# Editing an antibody Fv against a bacterial sulfur carrier protein

An aspartate lies in a surface loop of the bacterial thiamin biosynthesis sulfur carrier protein, separated from two arginines by a single proline. This patch of opposing charges and the helix beside it formed much of the site for a designed antibody Fv.

Target sequence: MNITTNGDAVSIDPLTVQEYLLSLGIDPRRVAVELNLEILPKAQYETTDLAEGDTLEIVQFVGGGSLPASLPKAG

Starting design: VH: QVQLQESGPGLVKPSQTLSLTCSFSGFSLTNSVYYNGWIRQPSGKGLEWLAYINGDDDINYNPSLKSRLTISKDTSKNQVSLKITSVTAADTAVYFCARSVKLIIDYWGQGTLVTVSS VL: DIQMTQSTSSLSASVGDRVTITCRASQRIDEQLAWYQQKPGKAVKLLIYYADTLNSGVPSRFSGSGSGTDYTLTISSLQQEDFATYFCQQLLELPVTFGQGTKLEIK

In silico complex, binder last:
């Protein structure tokens, strides 16, 4: 499916918001997510499926955890 | 409800090939985000990672065992299999299947004991 | 390869105790660490990832802390069901490596 993340078009497998954040190496506790122009409460990350055409804005909290520079996937 | 279930032979003779199968339910093996595979634990010892495979057939093996390991998947059966060739008593262990994302193992099977003995 | 060390192999405690379990990495892993709970004959459970993030459904008496190379798992008030073996794992790189485990036993 195709979504937009922080202004960039990306192609992903069907995932929840939680799974998507983890696939990027992002600690879900250390970010806020805006899904389709609305703030998504953290309690809903695990139950919210991403859909074709969704727009995500992922914002790191000031003083929160760090985002990984690279993925741990070999290759 | 993600579930993982190991199936294995119980007993294998030295020098033979050990074959394991993990049946997955609650998610699809075509999903490239997840790396699925195997971890083992000899009695009273630590965990040893063996291999992962993802939905795109990207495969990672433990380098110390790579020459004896083959991991594969059958997406139509939603199964991941592992073969270990030329087994010895050192391969006696409980074998767990596992699902991971970014190395985080969020689901494990209950484990299956394999004993290598004459 | 990153070696993970749990210096205590077993620990005795009573229900209601506060328990800490430690884990050290051979190099900086900067909070790239998970904790697992293992009971015989049962599926291993993920407790904590990224050093301090509780997995869904894990009781709030479990917490994680640490940075750099040194990490701890804390159980604030031990329950009967918490007697198990606890493993740490680094999340930084392949090969996947685990601590040796700390068995938590009834005193």
């Amino acid at each position: 499916m195709n979504i937009t993340t922080n202004g960039d078009a990306v192609s992903i497998d069907p995932l929840t918001v939680q799974e998507y954040l983890l696939s990027l190496g992002i600690d879900p506790r250390r970010v806020a997510v805006e899904l389709n122009l609305e703030i998504l409460p953290k309690a809903q990350y695990e139950t919210t499926d991403l859909a074709e055409g969704d727009t995500l804005e992922i914002v790191q909290f000031v003083g929160g955890g760090s985002l990984p520079a690279s993925l741990p996937k070999a290759g | 409800q993600v579930q993982l279930q190991e199936s294995g032979p119980g007993l294998v003779k030295p020098s033979q090939t050990l074959s394991l199968t993990c049946s997955f339910s609650g998610f699809s093996l075509t999903n490239s985000v997840y790396y699925n595979g195997w971890i083992r634990q000899p009695s009273g010892k630590g965990l040893e990672w063996l291999a992962y495979i993802n939905g795109d057939d990207d495969i990672n093996y433990n380098p110390s065992l790579k020459s004896r390991l083959t991991i594969s998947k059958d997406t139509s059966k939603n199964q991941v299999s592992l073969k270990i060739t030329s087994v010895t008593a050192a391969d006696t262990a409980v074998y767990f299947c596992a699902r991971s994302v970014k190395l985080i193992i969020d689901y494990w099977g209950q484990g299956t004991l394999v004993t290598v003995s004459s | 390869d990153i070696q993970m060390t749990q210096s205590t192999s077993s620990l005795s405690a009573s229900v209601g105790d506060r328990v800490t379990i430690t884990c050290r990495a051979s190099q900086r892993i900067d909070e790239q660490l998970a904790w697992y709970q293992q009971k015989p004959g049962k599926a291993v459970k993920l407790l904590i990832y990224y050093a301090d993030t509780l997995n869904s459904g894990v009781p709030s008496r479990f917490s994680g802390s640490g940075s750099g190379t040194d990490y701890t798992l804390t159980i604030s008030s031990l329950q009967q069901e918490d007697f198990a073996t606890y493993f740490c794992q680094q999340l930084l790189e392949l090969p996947v490596t685990f601590g040796q485990g700390t068995k938590l036993e009834i005193k």

All structures and binding changes were computed by a predictive model, not measured. Numbering is sequential along each chain, and antibody residues are marked heavy or light. Each design was made from the best one so far, called the parent.

## 1. Heavy S32N

Heavy Ser32 hydrogen-bonded to target Asp13 through both backbone and side chain. In the prediction, S32N behaved as a binder equivalent to the parent, which was retained. Asparagine kept only the backbone bond, suggesting that the hydroxyl was dispensable.

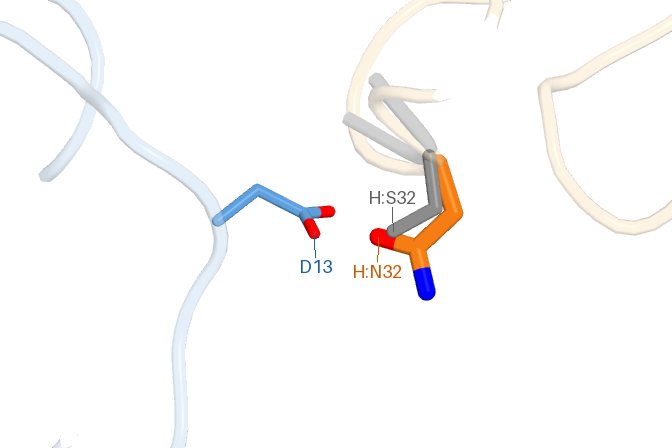
Heavy S32N beside target Asp13, with the old side chain gray, the new one orange and target residues blue. The close-ups each come from a single predicted structure, whose polar contacts are dashed; a bond that most other predictions lack is treated as absent in the text.

## 2. Heavy S32Y

The same serine, with its two bonds to target Asp13, became tyrosine. Against the target, S32Y was predicted to perform worse than the parent. No reliable pose emerged, but the ring may have been too bulky for so close an approach.

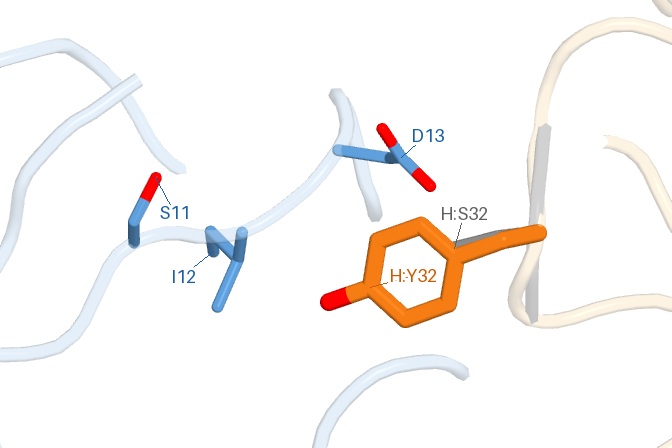
Heavy S32Y laid onto the parent's pose, with target Ser11, Ile12 and Asp13.

## 3. Light D52M

Light Asp52 formed salt bridges with target Arg29 and Arg30 but lay near the like charge of Asp27. With D52M adopted, the target was expected to be held more tightly, and this design became the parent. Methionine rested against target Arg29, while light Glu31 gained a salt bridge to target Arg30. Relief of charge repulsion probably outweighed the lost bridges.

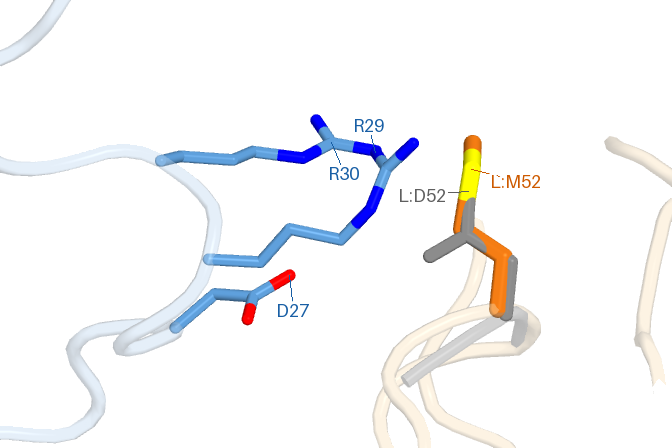
Light D52M with target Asp27, Arg29 and Arg30.

## 4. Heavy R99Y

In the parent, heavy Arg99 of CDR-H3 formed a salt bridge with Glu19 on the target helix. As modelled, R99Y behaved as a severely compromised binder, with no dependable pose. Lost charge or a poorly fitting ring could have been responsible.

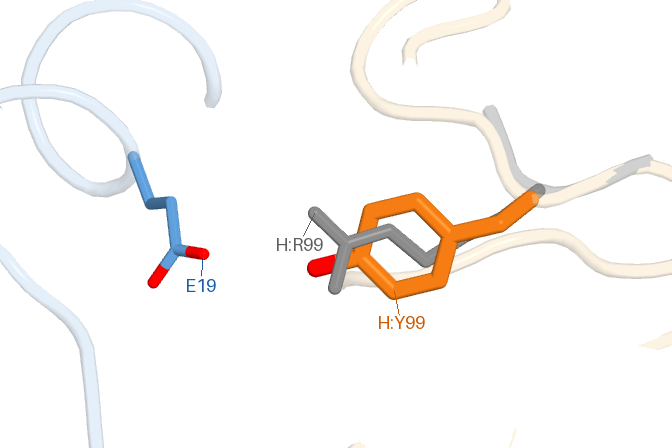
Heavy R99Y laid onto the parent's pose, with target Glu19.

## 5. Heavy S32K and light T53W/S56R

Heavy Ser32, light Thr53 and light Ser56 hydrogen-bonded to target Asp13, Asp27 and Glu46, respectively. This variant was predicted to perform far worse than the parent, and its placement was uncertain. Three larger side chains may have crowded the interface, though no single edit could be blamed.

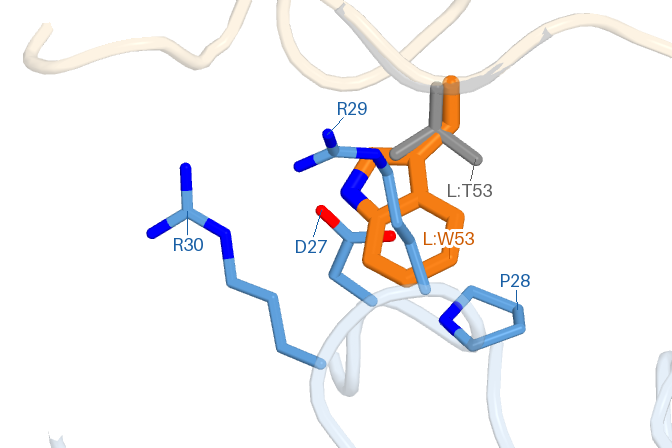
Light T53W laid onto the parent's pose, with target Asp27, Pro28, Arg29 and Arg30.

## 6. Light Y50T

Light Tyr50 in CDR-L2 lay against target Asp27. With Y50T, the predicted hold on the target was much weaker. The model settled on no convincing pose; threonine was probably too short to replace the ring's surface.

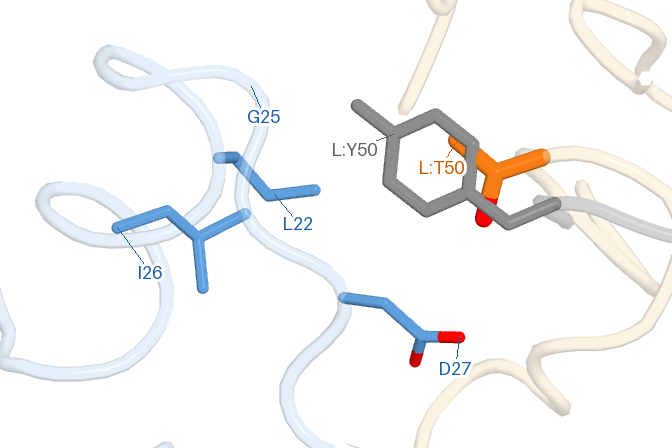
Light Y50T with target Leu22, Gly25, Ile26 and Asp27.

## 7. Heavy V101I

Heavy Val101 in CDR-H3 touched Leu22 and Ser23 of the target helix. V101I behaved as an improved binder in the prediction and was carried forward. Isoleucine kept both contacts and also reached target Glu19. Its extra carbon apparently improved packing enough to offset losing the salt bridge from heavy Arg99.

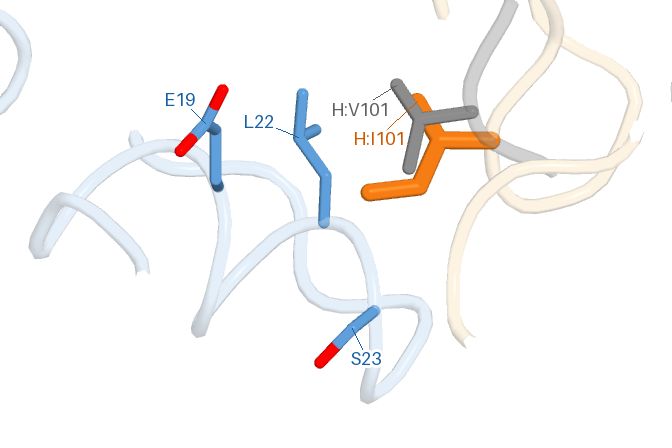
Heavy V101I with target Glu19, Leu22 and Ser23.

## 8. Heavy N31D and light Y49A/S56T

Heavy Asn31 touched target Asp13 and hydrogen-bonded to the Pro14 backbone. Light Tyr49, a framework residue, bonded to target Gln18 and covered Leu22 and Pro28, while light Ser56 bonded to target Glu46. The variant's computed performance fell far below the parent's, without a trustworthy pose. Removing the ring and placing an acid beside target Asp13 were both plausible causes, but the three edits were not tested separately.

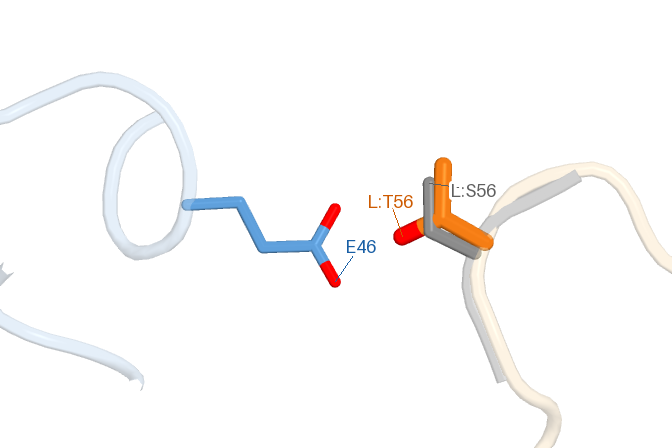
Light S56T laid onto the parent's pose, with target Glu46.

## 9. Light Y50V

Valine replaced the light Tyr50 ring that rested on target Asp27. Had Y50V been adopted, the expected hold on the target would have been much weaker. Its pose was unresolved. Like threonine, valine is short and branched, and making that shape nonpolar apparently offered no remedy.

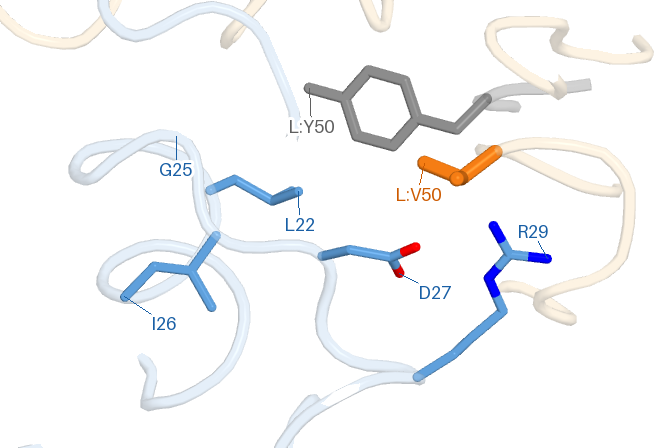
Light Y50V with target Leu22, Gly25, Ile26, Asp27 and Arg29.

## 10. Heavy Y34E

Heavy Tyr34 in CDR-H1 pressed against target Glu19 and hydrogen-bonded to it. Y34E was modelled as a greatly compromised binder and could not be placed reliably. The edit probably exchanged useful ring packing for repulsion between two carboxylates.

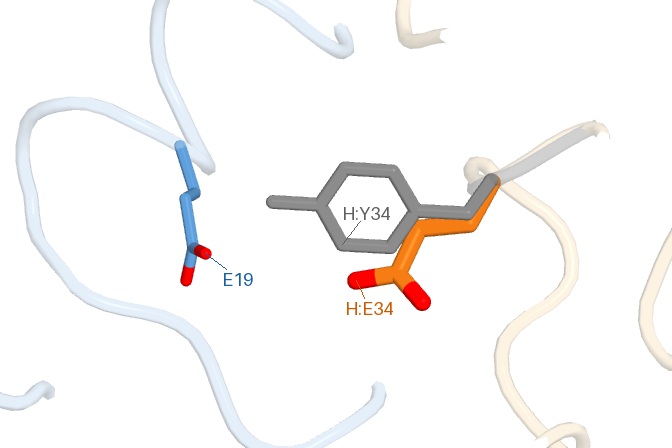
Heavy Y34E laid onto the parent's pose, with target Glu19.

## 11. Light T53I

Light Thr53 hydrogen-bonded to target Asp27 and touched Arg29. Against the target, T53I was predicted to perform far worse than the parent. Isoleucine contacted both residues but lacked a hydroxyl, probably leaving the carboxylate partly covered and short of a bonding partner.

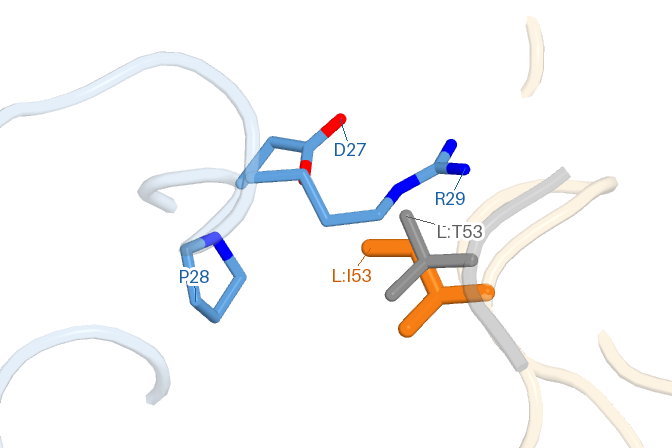
Light T53I with target Asp27, Pro28 and Arg29.

## 12. Light Y50L

Light Tyr50, lying against target Asp27, became leucine. With Y50L, the target was expected to be held much more weakly. Leucine still reached target Asp27, so contact alone seemed insufficient. Together with threonine and valine, it pointed to a need for tyrosine's flat ring, its hydroxyl or both.

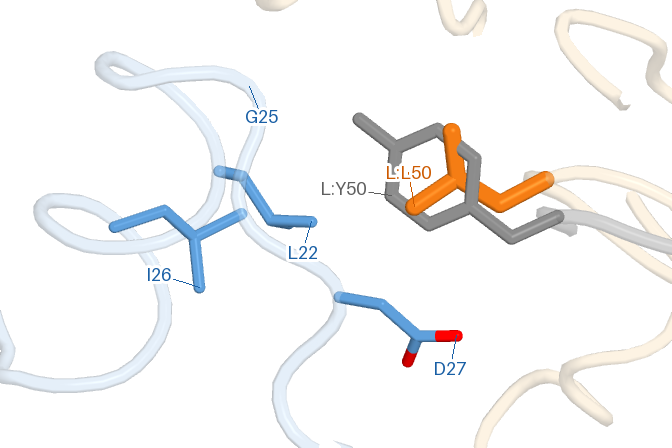
Light Y50L with target Leu22, Gly25, Ile26 and Asp27.

## 13. Heavy V33A

Heavy Val33 in CDR-H1 contacted target Leu15 and Ser23. In the model, V33A behaved as a binder equivalent to the parent and was not carried forward. Alanine touched only target Leu15, implying that the other contact contributed little.

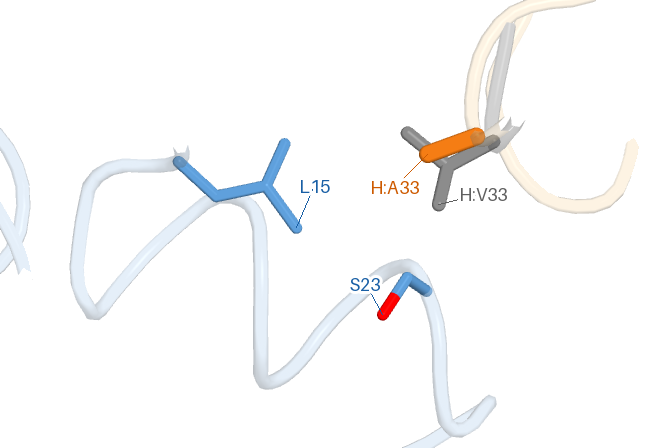
Heavy V33A with target Leu15 and Ser23.

## 14. Heavy K102Y

Heavy Lys102 in CDR-H3 met target Ser23 near the helix's end. K102Y was predicted to perform far worse than the parent. Tyrosine touched target Ser23, Leu24, Gly25 and Ser70 and hydrogen-bonded to the backbones of Ala69 and Ser70. However, the pose shifted, and heavy Asn31 lost its bond to target Pro14. Accommodating the ring may have cost more than the new contacts returned.

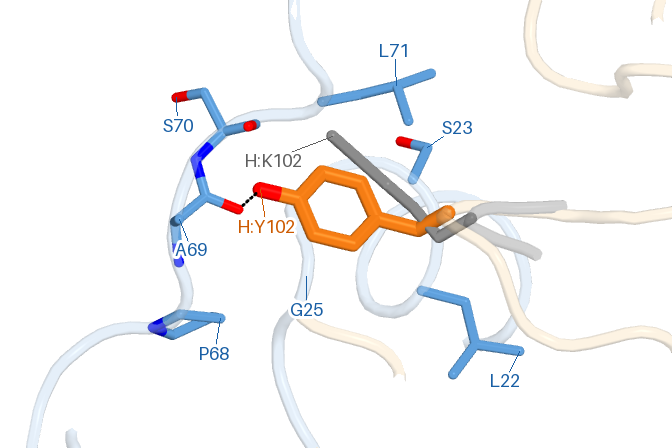
Heavy K102Y with target Leu22, Ser23, Gly25 and Pro68 through Leu71.

## 15. Heavy Y34F/K102R and light E31D

Heavy Tyr34 bonded to target Glu19, heavy Lys102 touched target Ser23, and light Glu31 paired with target Arg30. With these edits, the predicted hold on the target tightened, and the design became the parent.

Heavy Phe34 lay against target Leu15 and Glu19, and heavy Arg102 reached target Leu24 and Gly25. Light Asp31 kept the bridge to target Arg30, while heavy Arg99 regained its bridge to target Glu19. A better fit along the helix was a plausible reason, but the credit belonged to the combination.

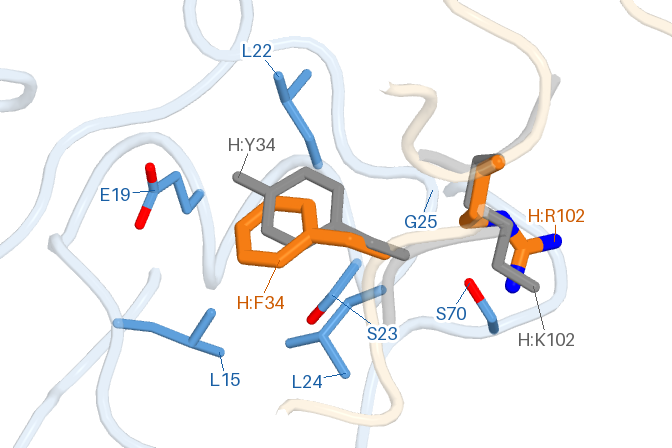
Heavy Y34F/K102R with target Leu15, Glu19, Leu22 through Gly25, and Ser70.

## 16. Heavy Y35G and light M52A/N55H

Heavy Tyr35 and light Asn55 had no steady target contact, and light Met52 by now only grazed target Arg29 and Arg30. The variant behaved as the parent's equal in the prediction and was set aside.

Light Ala52 made a backbone hydrogen bond to target Arg29, and light His55 brushed target Glu46. Heavy Gly35 skimmed the target's C-terminus, where heavy Tyr52 and Asn60 also gained contacts, without net benefit. The tolerance of alanine suggested that D52M had helped mainly by removing a charge, although the accompanying edits left this uncertain.

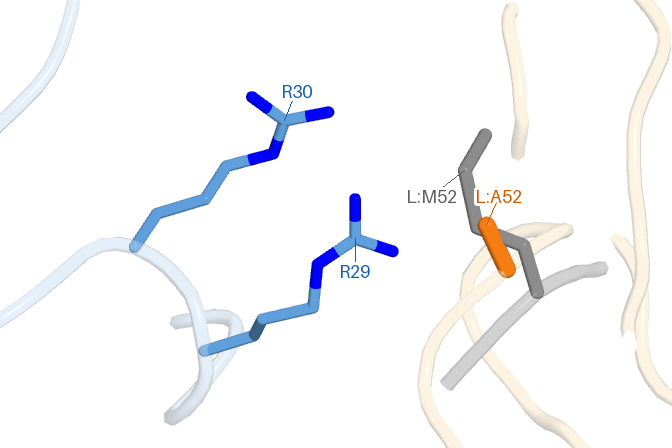
Light M52A with target Arg29 and Arg30.

## The final design

Design 15 was the best overall, carrying heavy Y34F/V101I/K102R and light E31D/D52M. Its interface was modelled with confidence, and its predicted binding was far better than that of the starting design.

Final sequence: VH: QVQLQESGPGLVKPSQTLSLTCSFSGFSLTNSVFYNGWIRQPSGKGLEWLAYINGDDDINYNPSLKSRLTISKDTSKNQVSLKITSVTAADTAVYFCARSIRLIIDYWGQGTLVTVSS VL: DIQMTQSTSSLSASVGDRVTITCRASQRIDDQLAWYQQKPGKAVKLLIYYAMTLNSGVPSRFSGSGSGTDYTLTISSLQQEDFATYFCQQLLELPVTFGQGTKLEIK

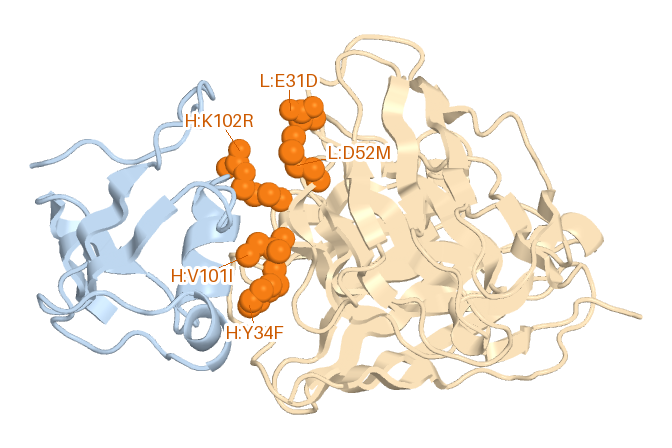
The final complex, with the target pale blue, the binder pale orange and side chains that differ from the start as orange spheres.

## What the target wants from a binder

Along the target helix, the predictions favored an aromatic ring at heavy 34 and arginine at heavy 99, both facing target Glu19, with isoleucine at heavy 101 against target Leu22 and Ser23. Heavy 102 accommodated a flexible, positively charged side chain.

At the charged loop, they favored tyrosine at light 50 and a small hydrogen-bond donor at light 53, both meeting target Asp27, with an uncharged residue at light 52. The best design also kept an acid at light 31 opposite target Arg30, along with heavy Asn31, light Tyr49 and light Ser56, though none of these positions was tested alone.

Modest changes at heavy 32 and 33 were tolerated. The predictions disfavored acids close to target Glu19 or Asp27, loss of the light Tyr50 ring or the light Thr53 hydroxyl, and tyrosine at heavy 32, 99 or 102, even where it added contacts.